# Mutations in a minibinder against a Vogesella OmpR/PhoB-type protein

The target was an OmpR/PhoB-type domain-containing protein from Vogesella.

Target sequence: MQSSLQVYPMSKRIQLSTQREVINPVSGARVKVSSNEYTLLRGITREGLQKEALIRLVWGGRWTLVSDSSYYNLLYRLRRNLAAIGIDNAVVTMPTYGVVLDCEVELVLSQPLPFSSQG

Starting binder sequence: LKEKLKGLSPRGQRKERIKEAFKAFLMEKISKGAIQLKRMVRHHLQQLKSGKKSPEKVAEDFKSSVKALKKFMREAFKSAIEKFKKAMAAA

Backbone model:
């Protein structure tokens, strides 16, 4: 007997673990992301980020050394990883401004923590 | 919401929940779009005040940003309508 009681989600949602995994909670698909992609996902707001603000978020004090190609490659890799888990069109470019994340991000913790080896 | 479900069959209840999810999504998307438009206006006005760009370049850049936002909103609404139709048919 097939269940027909589920309501399809309208909003895109991902879970982001402390192990730098991005998880599609509907399918259970997951992908490991880079430290830079993780930092972006943790720090981007519902307001989005202007290009300079995004670069400062991800690269910190070295932001003036960051090329345009590094910025666009980060966005490309993030889009590719999200597509690999079935999340399309979540990284939205607003030309001459920056990007907006059209996706809810839920931070999740790994289960369970190891026992301490020193008491 | 519970009042809307009173007296409905299980199928009727599923349909009402789908309608409420669709309405909530549309209202949220409209609100977020308005916020984003306002922020883009502020950004481009700051560019105009700074003098770093000519007024003509600022206008051109603003039009480009607005065009992208409009396309995004249209695609989001189209996708939501398709999902709504599928969900209602499957209910």
């Amino acid at each position: 007997m097939q269940s027909s009681l589920q309501v399809y989600p309208m909003s895109k949602r991902i879970q982001l673990s402390t192990q730098r995994e991005v998880i599609n909670p509907v399918s259970g698909a997951r992908v490991k992301v880079s430290s830079n992609e993780y930092t972006l996902l943790r720090g981007i707001t519902r307001e989005g980020l202007q290009k300079e603000a995004l670069i400062r978020l991800v690269w910190g004090g070295r932001w003036t050394l960051v090329s345009d190609s590094s910025y666009y490659n980060l966005l490309y890799r993030l889009r590719r990883n999200l597509a690999a888990i079935g999340i399309d069109n979540a990284v939205v470019t607003m030309p001459t401004y920056g990007v907006v994340l059209d996706c809810e991000v839920e931070l999740v913790l790994s289960q369970p923590l190891p026992f301490s080896s020193q008491g | 919401l519970k009042e809307k479900l009173k007296g409905l069959s299980p199928r009727g209840q599923r349909k009402e929940r789908i309608k409420e999810a669709f309405k909530a999504f549309l209202m949220e998307k409209i609100s977020k779009g308005a916020i984003q438009l306002k922020r883009m206006v502020r950004h481009h006005l700051q560019q105009l005040k700074s003098g770093k760009k000519s007024p003509e370049k600022v206008a051109e850049d603003f039009k480009s940003s607005v065009k992208a936002l409009k396309k995004f909103m249209r695609e989001a609404f189209k996708s939501a309508i398709e999902k709504f139709k599928k969900a209602m048919a499957a209910a």

All structures and outcomes were computed rather than measured, with each variant judged by how a structure prediction model scored its interface.

Trial 1. F25N was inferior to the starting design by the score. F25, on the binder's first helix, had rested against M10 and S11 in a target loop, and with asparagine there the binder could not be placed reliably. A small polar amide was probably a poor substitute for a broad ring beside the greasy methionine.

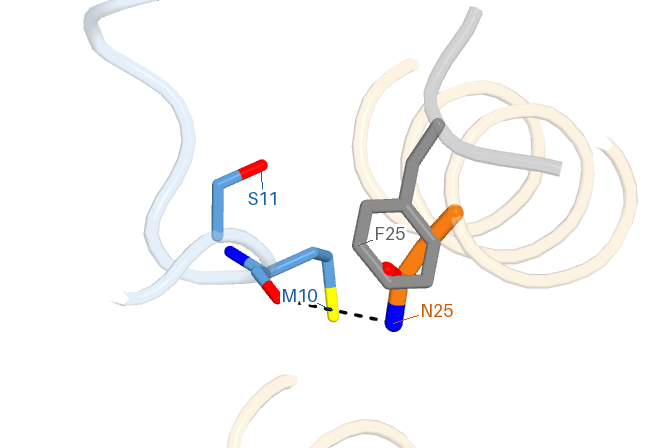
F25N beside target M10 and S11, with the old side chain in gray, the new one in orange and the target's residues in blue. Dashes in these pictures mark polar contacts in a single prediction; the text counts only contacts that most of the models share.

Trial 2. R17K and S65E, made together, also scored as inferior to the start. R17 on the first helix had no consistent partner, whereas S65 on the second had hydrogen-bonded to target T96 and the backbone of P95. The variant's position was uncertain. A long, charged glutamate may have fitted badly against that loop, though the pairing left its share of the loss unknown.

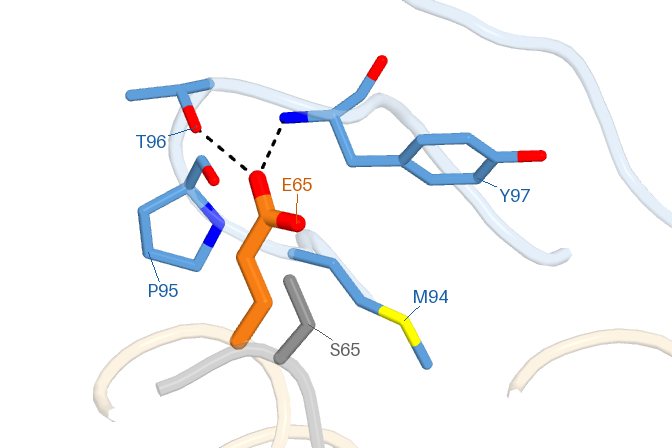
S65E with target M94, P95, T96 and Y97.

Trial 3. By the score, D61S on the second helix was inferior to the start. The aspartate had lain against target T96 and hydrogen-bonded to it through its own backbone. Serine could in principle have kept that bond, yet no dependable complex emerged, suggesting that the aspartate side chain mattered too.

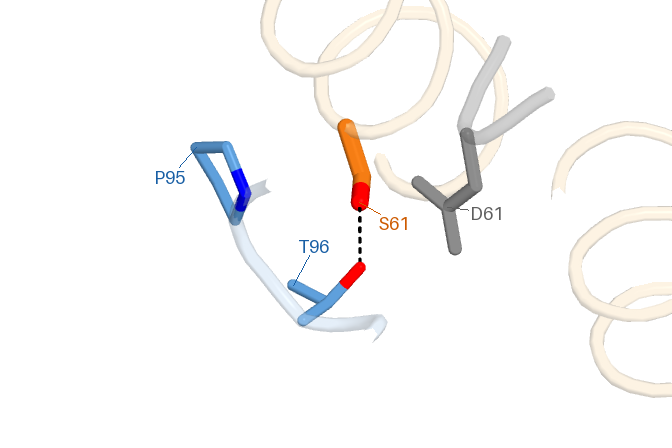
D61S next to target P95 and T96.

Trial 4. F72K gave a design inferior by the score, so the start remained the running best. F72, on the second helix, had touched target V92 and D102. Lysine might have paired with the acidic D102, but the model found no convincing arrangement. One plausible cost was putting a charge against the nonpolar V92.

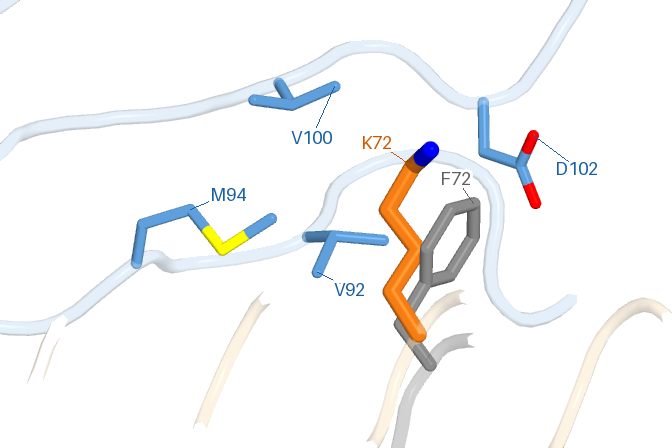
F72K among target V92, M94, V100 and D102.

Trial 5. R17L was superior by the score and became the running best. Where arginine had made no lasting contact, leucine settled against target Y8, whose aromatic ring suits a nonpolar neighbor. Other binder residues gained contacts as well: I18 with target Y8, A21 with target S4, and K83 with target M10. The leucine appeared to help seat this whole part of the binder.

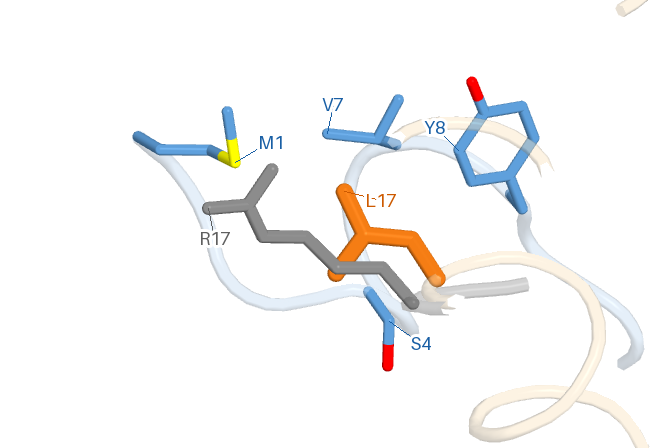
R17L with target M1, S4, V7 and Y8.

Trial 6. Adding F22M and E28M to the first helix made the design far inferior to the running best by the score. F22 had leaned on target M10, while E28 had formed a salt bridge with target R46 despite lying near the target's like-charged E104. No trustworthy placement remained. Any relief from repulsion was apparently outweighed by losing the ring, the salt bridge or both.

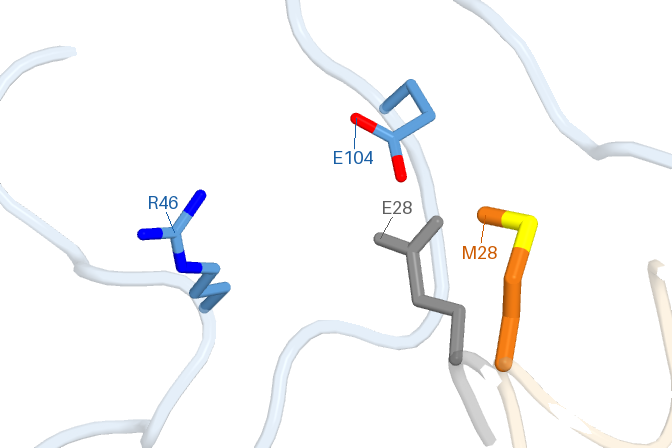
E28M near target R46 and E104.

Trial 7. The score rated S65W far inferior. Serine's small hydroxyl had made hydrogen bonds to target T96 and the backbone of P95, and the tryptophan variant had no clear binding position. Together with the earlier glutamate variant, this suggested little room for a large side chain so close to the loop.

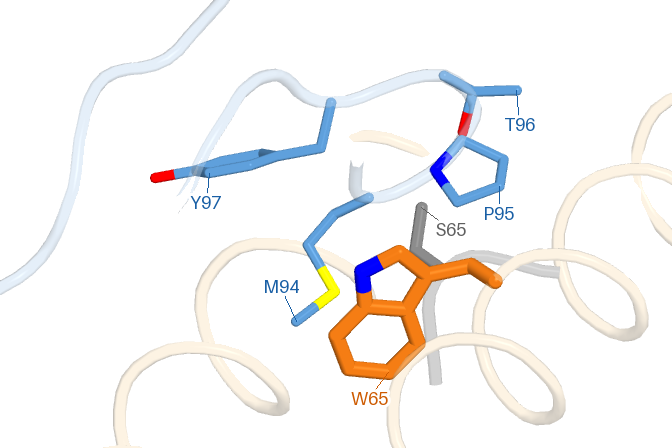
S65W alongside target M94, P95, T96 and Y97.

Trial 8. The pair F22K and K83R was far inferior by the score. Both original residues had touched target M10, F22 from the first helix and K83 from the second, with K83 also hydrogen-bonding to its backbone. The new complex was too uncertain to interpret. Replacing a ring with a charge beside methionine seemed the harsher change, but neither mutation was tested alone.

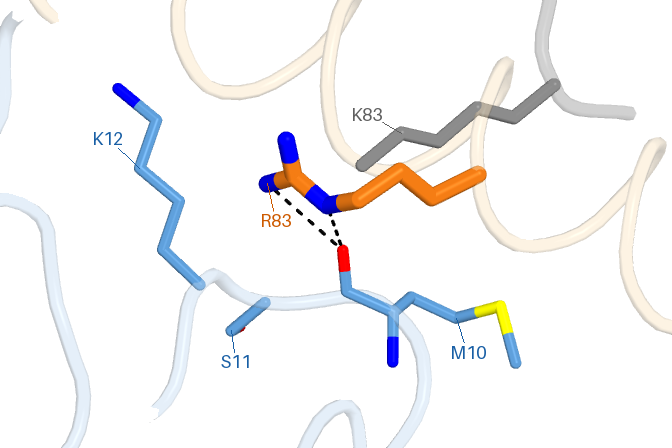
K83R with target M10, S11 and K12.

Trial 9. F25L proved inferior to the running best by the score. Phenylalanine had covered target M10, and the leucine variant could not be positioned with confidence. Since leucine is also hydrophobic, the site seemed to depend on the ring's reach or flat shape as well as its greasiness.

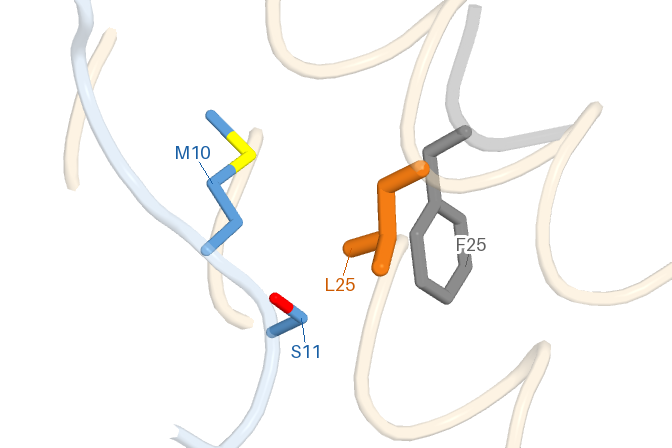
F25L beside target M10 and S11.

Trial 10. With K29H and H44L on the first helix, the design was far inferior by the score. K29 had formed a salt bridge with target D102, and H44 a hydrogen bond with target T96. The prediction gave no settled complex. Histidine is shorter than lysine and mostly neutral, and a leucine side chain cannot hydrogen-bond, so either mutation could have contributed.

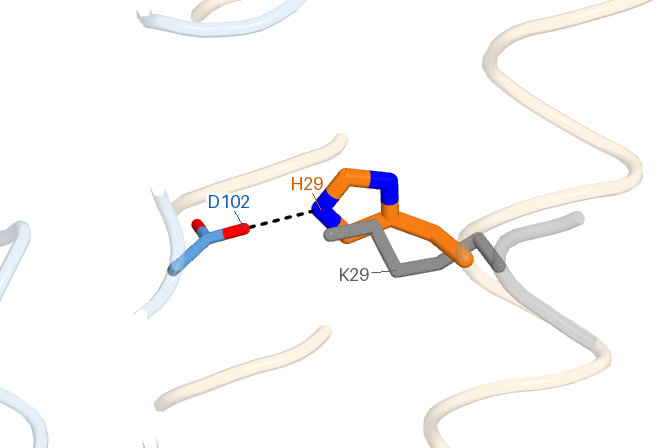
K29H next to target D102.

Trial 11. H43L left the score about level and was not kept. On the first helix, H43 had nestled against target Q50 and Y97, with hydrogen bonds to Q50 and the backbone of T96. Leucine retained only the Y97 contact, and binder A68 lost touch with target P95. Covering the tyrosine may have been this position's more useful job.

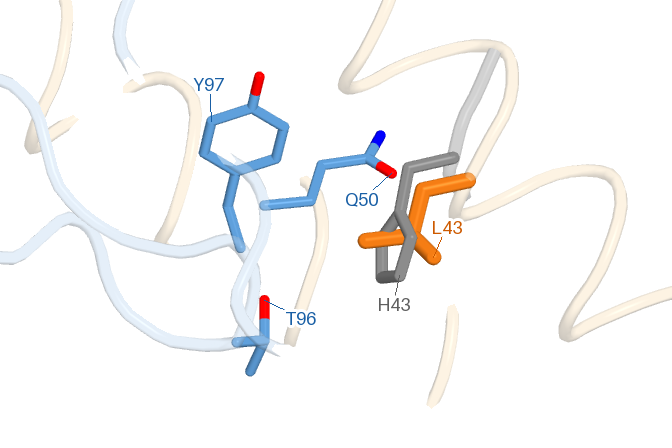
H43L with target Q50, T96 and Y97.

Trial 12. F25V came out far inferior by the score. The ring that had met target M10 was gone, and the model could not dock the variant reliably. Valine is shorter than leucine and less comfortable in a helix, either of which might explain why it cost more than F25L against the same running best.

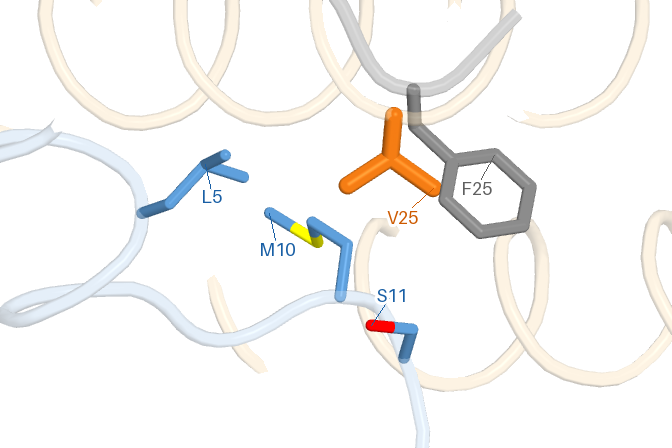
F25V among target L5, M10 and S11.

Trial 13. H44S was roughly tied with the running best and was not carried forward. The histidine's hydrogen bond to target T96 gave way to one from serine to target Y97. Among other shifts, binder R39 gained a bond to the backbone of target E47, while binder H43 and D61 lost theirs to target Q50 and T96, respectively. The gains and losses seemed to cancel.

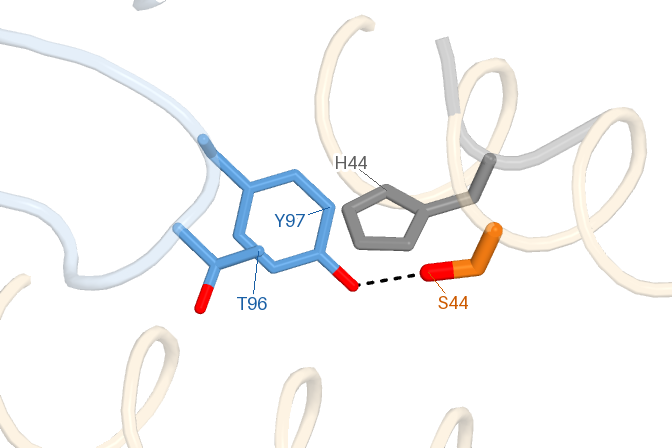
H44S beside target T96 and Y97.

Trial 14. The score was essentially unchanged by F72A, so the running best kept its phenylalanine. That ring had spanned target V92, M94 and D102, whereas alanine reached only V92. Binder Q36 gained a hydrogen bond to target Y97, while binder D61 and S65 lost theirs to target T96. The ring looked dispensable here, hinting that the earlier F72K result owed more to introducing lysine than to removing phenylalanine.

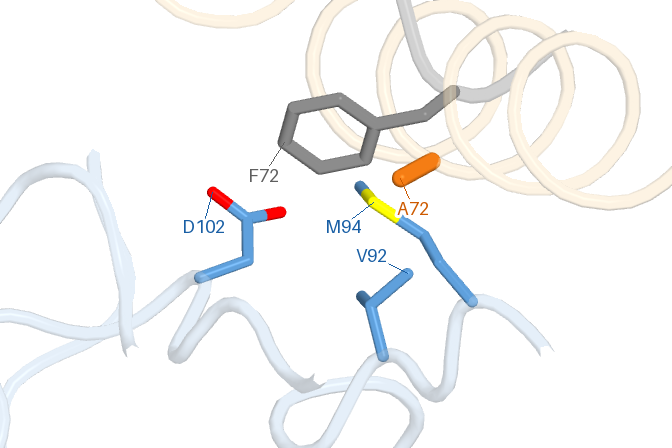
F72A with target V92, M94 and D102.

Trial 15. S64I was far superior by the score and joined R17L in the running best. Serine, on the second helix, had only grazed target P95, but isoleucine fitted against both P95 and T96. Binder S65 lost its hydrogen bonds to that loop, and binder H43 its bond to target Q50. Nonpolar coverage of the proline ring and neighboring threonine probably more than repaid those losses.

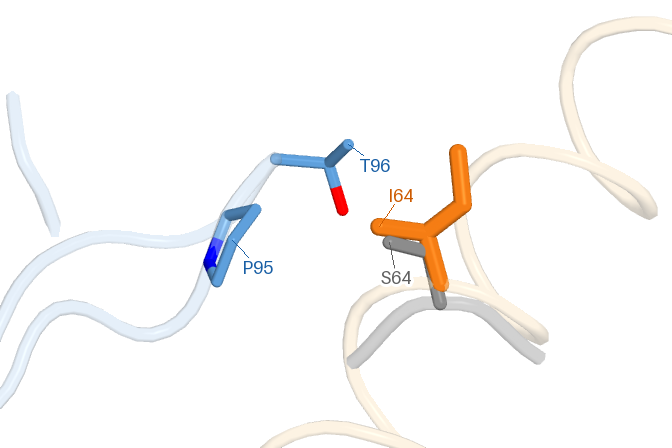
S64I next to target P95 and T96.

Trial 16. Against the new running best, D61Y was far inferior by the score. D61 had still been touching target T96 and bonding to it through the binder backbone, while the tyrosine variant yielded no credible complex. With smaller serine also disfavored, the position seemed to prefer aspartate's particular size or charge.

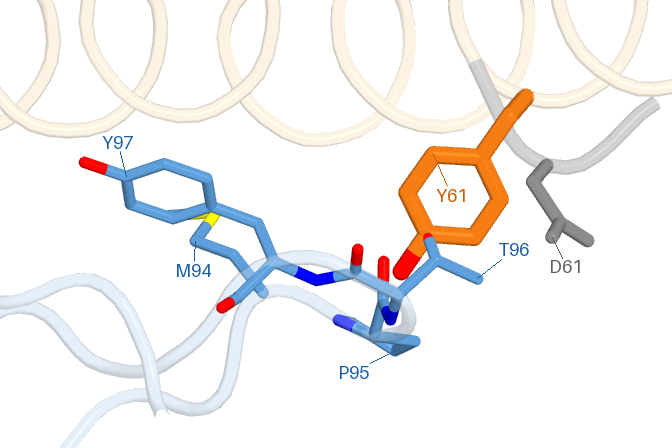
D61Y laid onto the earlier design's pose, with target M94, P95, T96 and Y97.

Trial 17. I35N and Q36V, neighbors on the first helix, were together superior by the score and were kept. I35 had simply touched target E47, and asparagine added a hydrogen bond to that acidic residue. V36 preserved glutamine's contact with the nonpolar target V100 and also reached E47. Nearby, binder R39 gained a salt bridge with target E47 and a hydrogen bond to target T45, and binder K32 bonded to the backbone of target L101. Both mutations plausibly matched their surroundings better, but their contributions could not be separated.

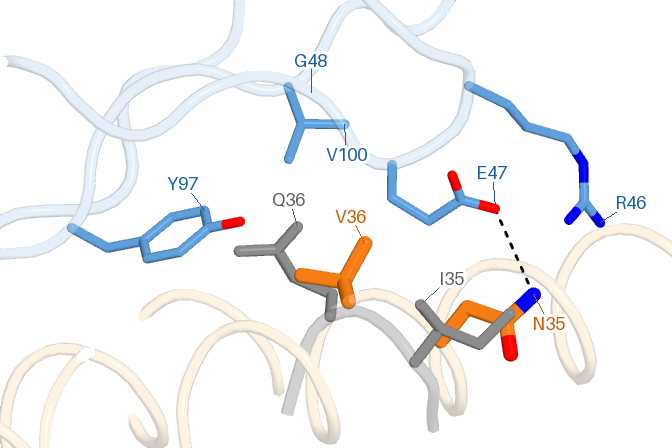
Q36V and I35N with target R46, E47, G48, Y97 and V100.

The best design overall carried R17L, I35N, Q36V and S64I and was far superior to the start by the score. Its interface was confidently predicted and again included the binder's H43 and S65 hydrogen bonds that had disappeared with S64I.

Final binder sequence: LKEKLKGLSPRGQRKELIKEAFKAFLMEKISKGANVLKRMVRHHLQQLKSGKKSPEKVAEDFKISVKALKKFMREAFKSAIEKFKKAMAAA

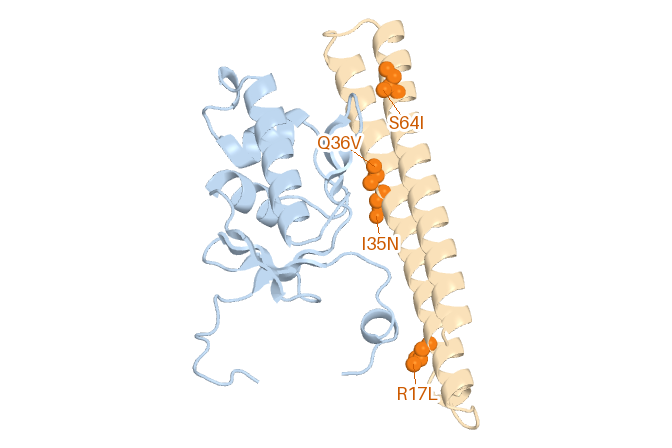
The whole final complex, with the target in pale blue, the binder in pale orange and the side chains that differ from the start as orange spheres.

For this target, the predictions favored nonpolar side chains against its loops: leucine at binder position 17 on target Y8, phenylalanine at 25 on target M10 and S11, and especially isoleucine at 64 on target P95 and T96. Beside that isoleucine, they preferred aspartate at 61 and a small serine at 65. Asparagine at 35 and valine at 36 were favored as a pair near target E47 and V100. The best model also held salt bridges from binder E28, K29 and R39 to target R46, D102 and E47, respectively, though none was tested in isolation.

Binder positions 43, 44 and 72 were more forgiving, accepting leucine, serine and alanine, respectively, with little change in predicted binding. The predictions argued against smaller, nonaromatic residues at 25, serine or tyrosine at 61, bulk at 65 and lysine at 72. They also leaned toward keeping binder F22, although that evidence came only from paired mutations.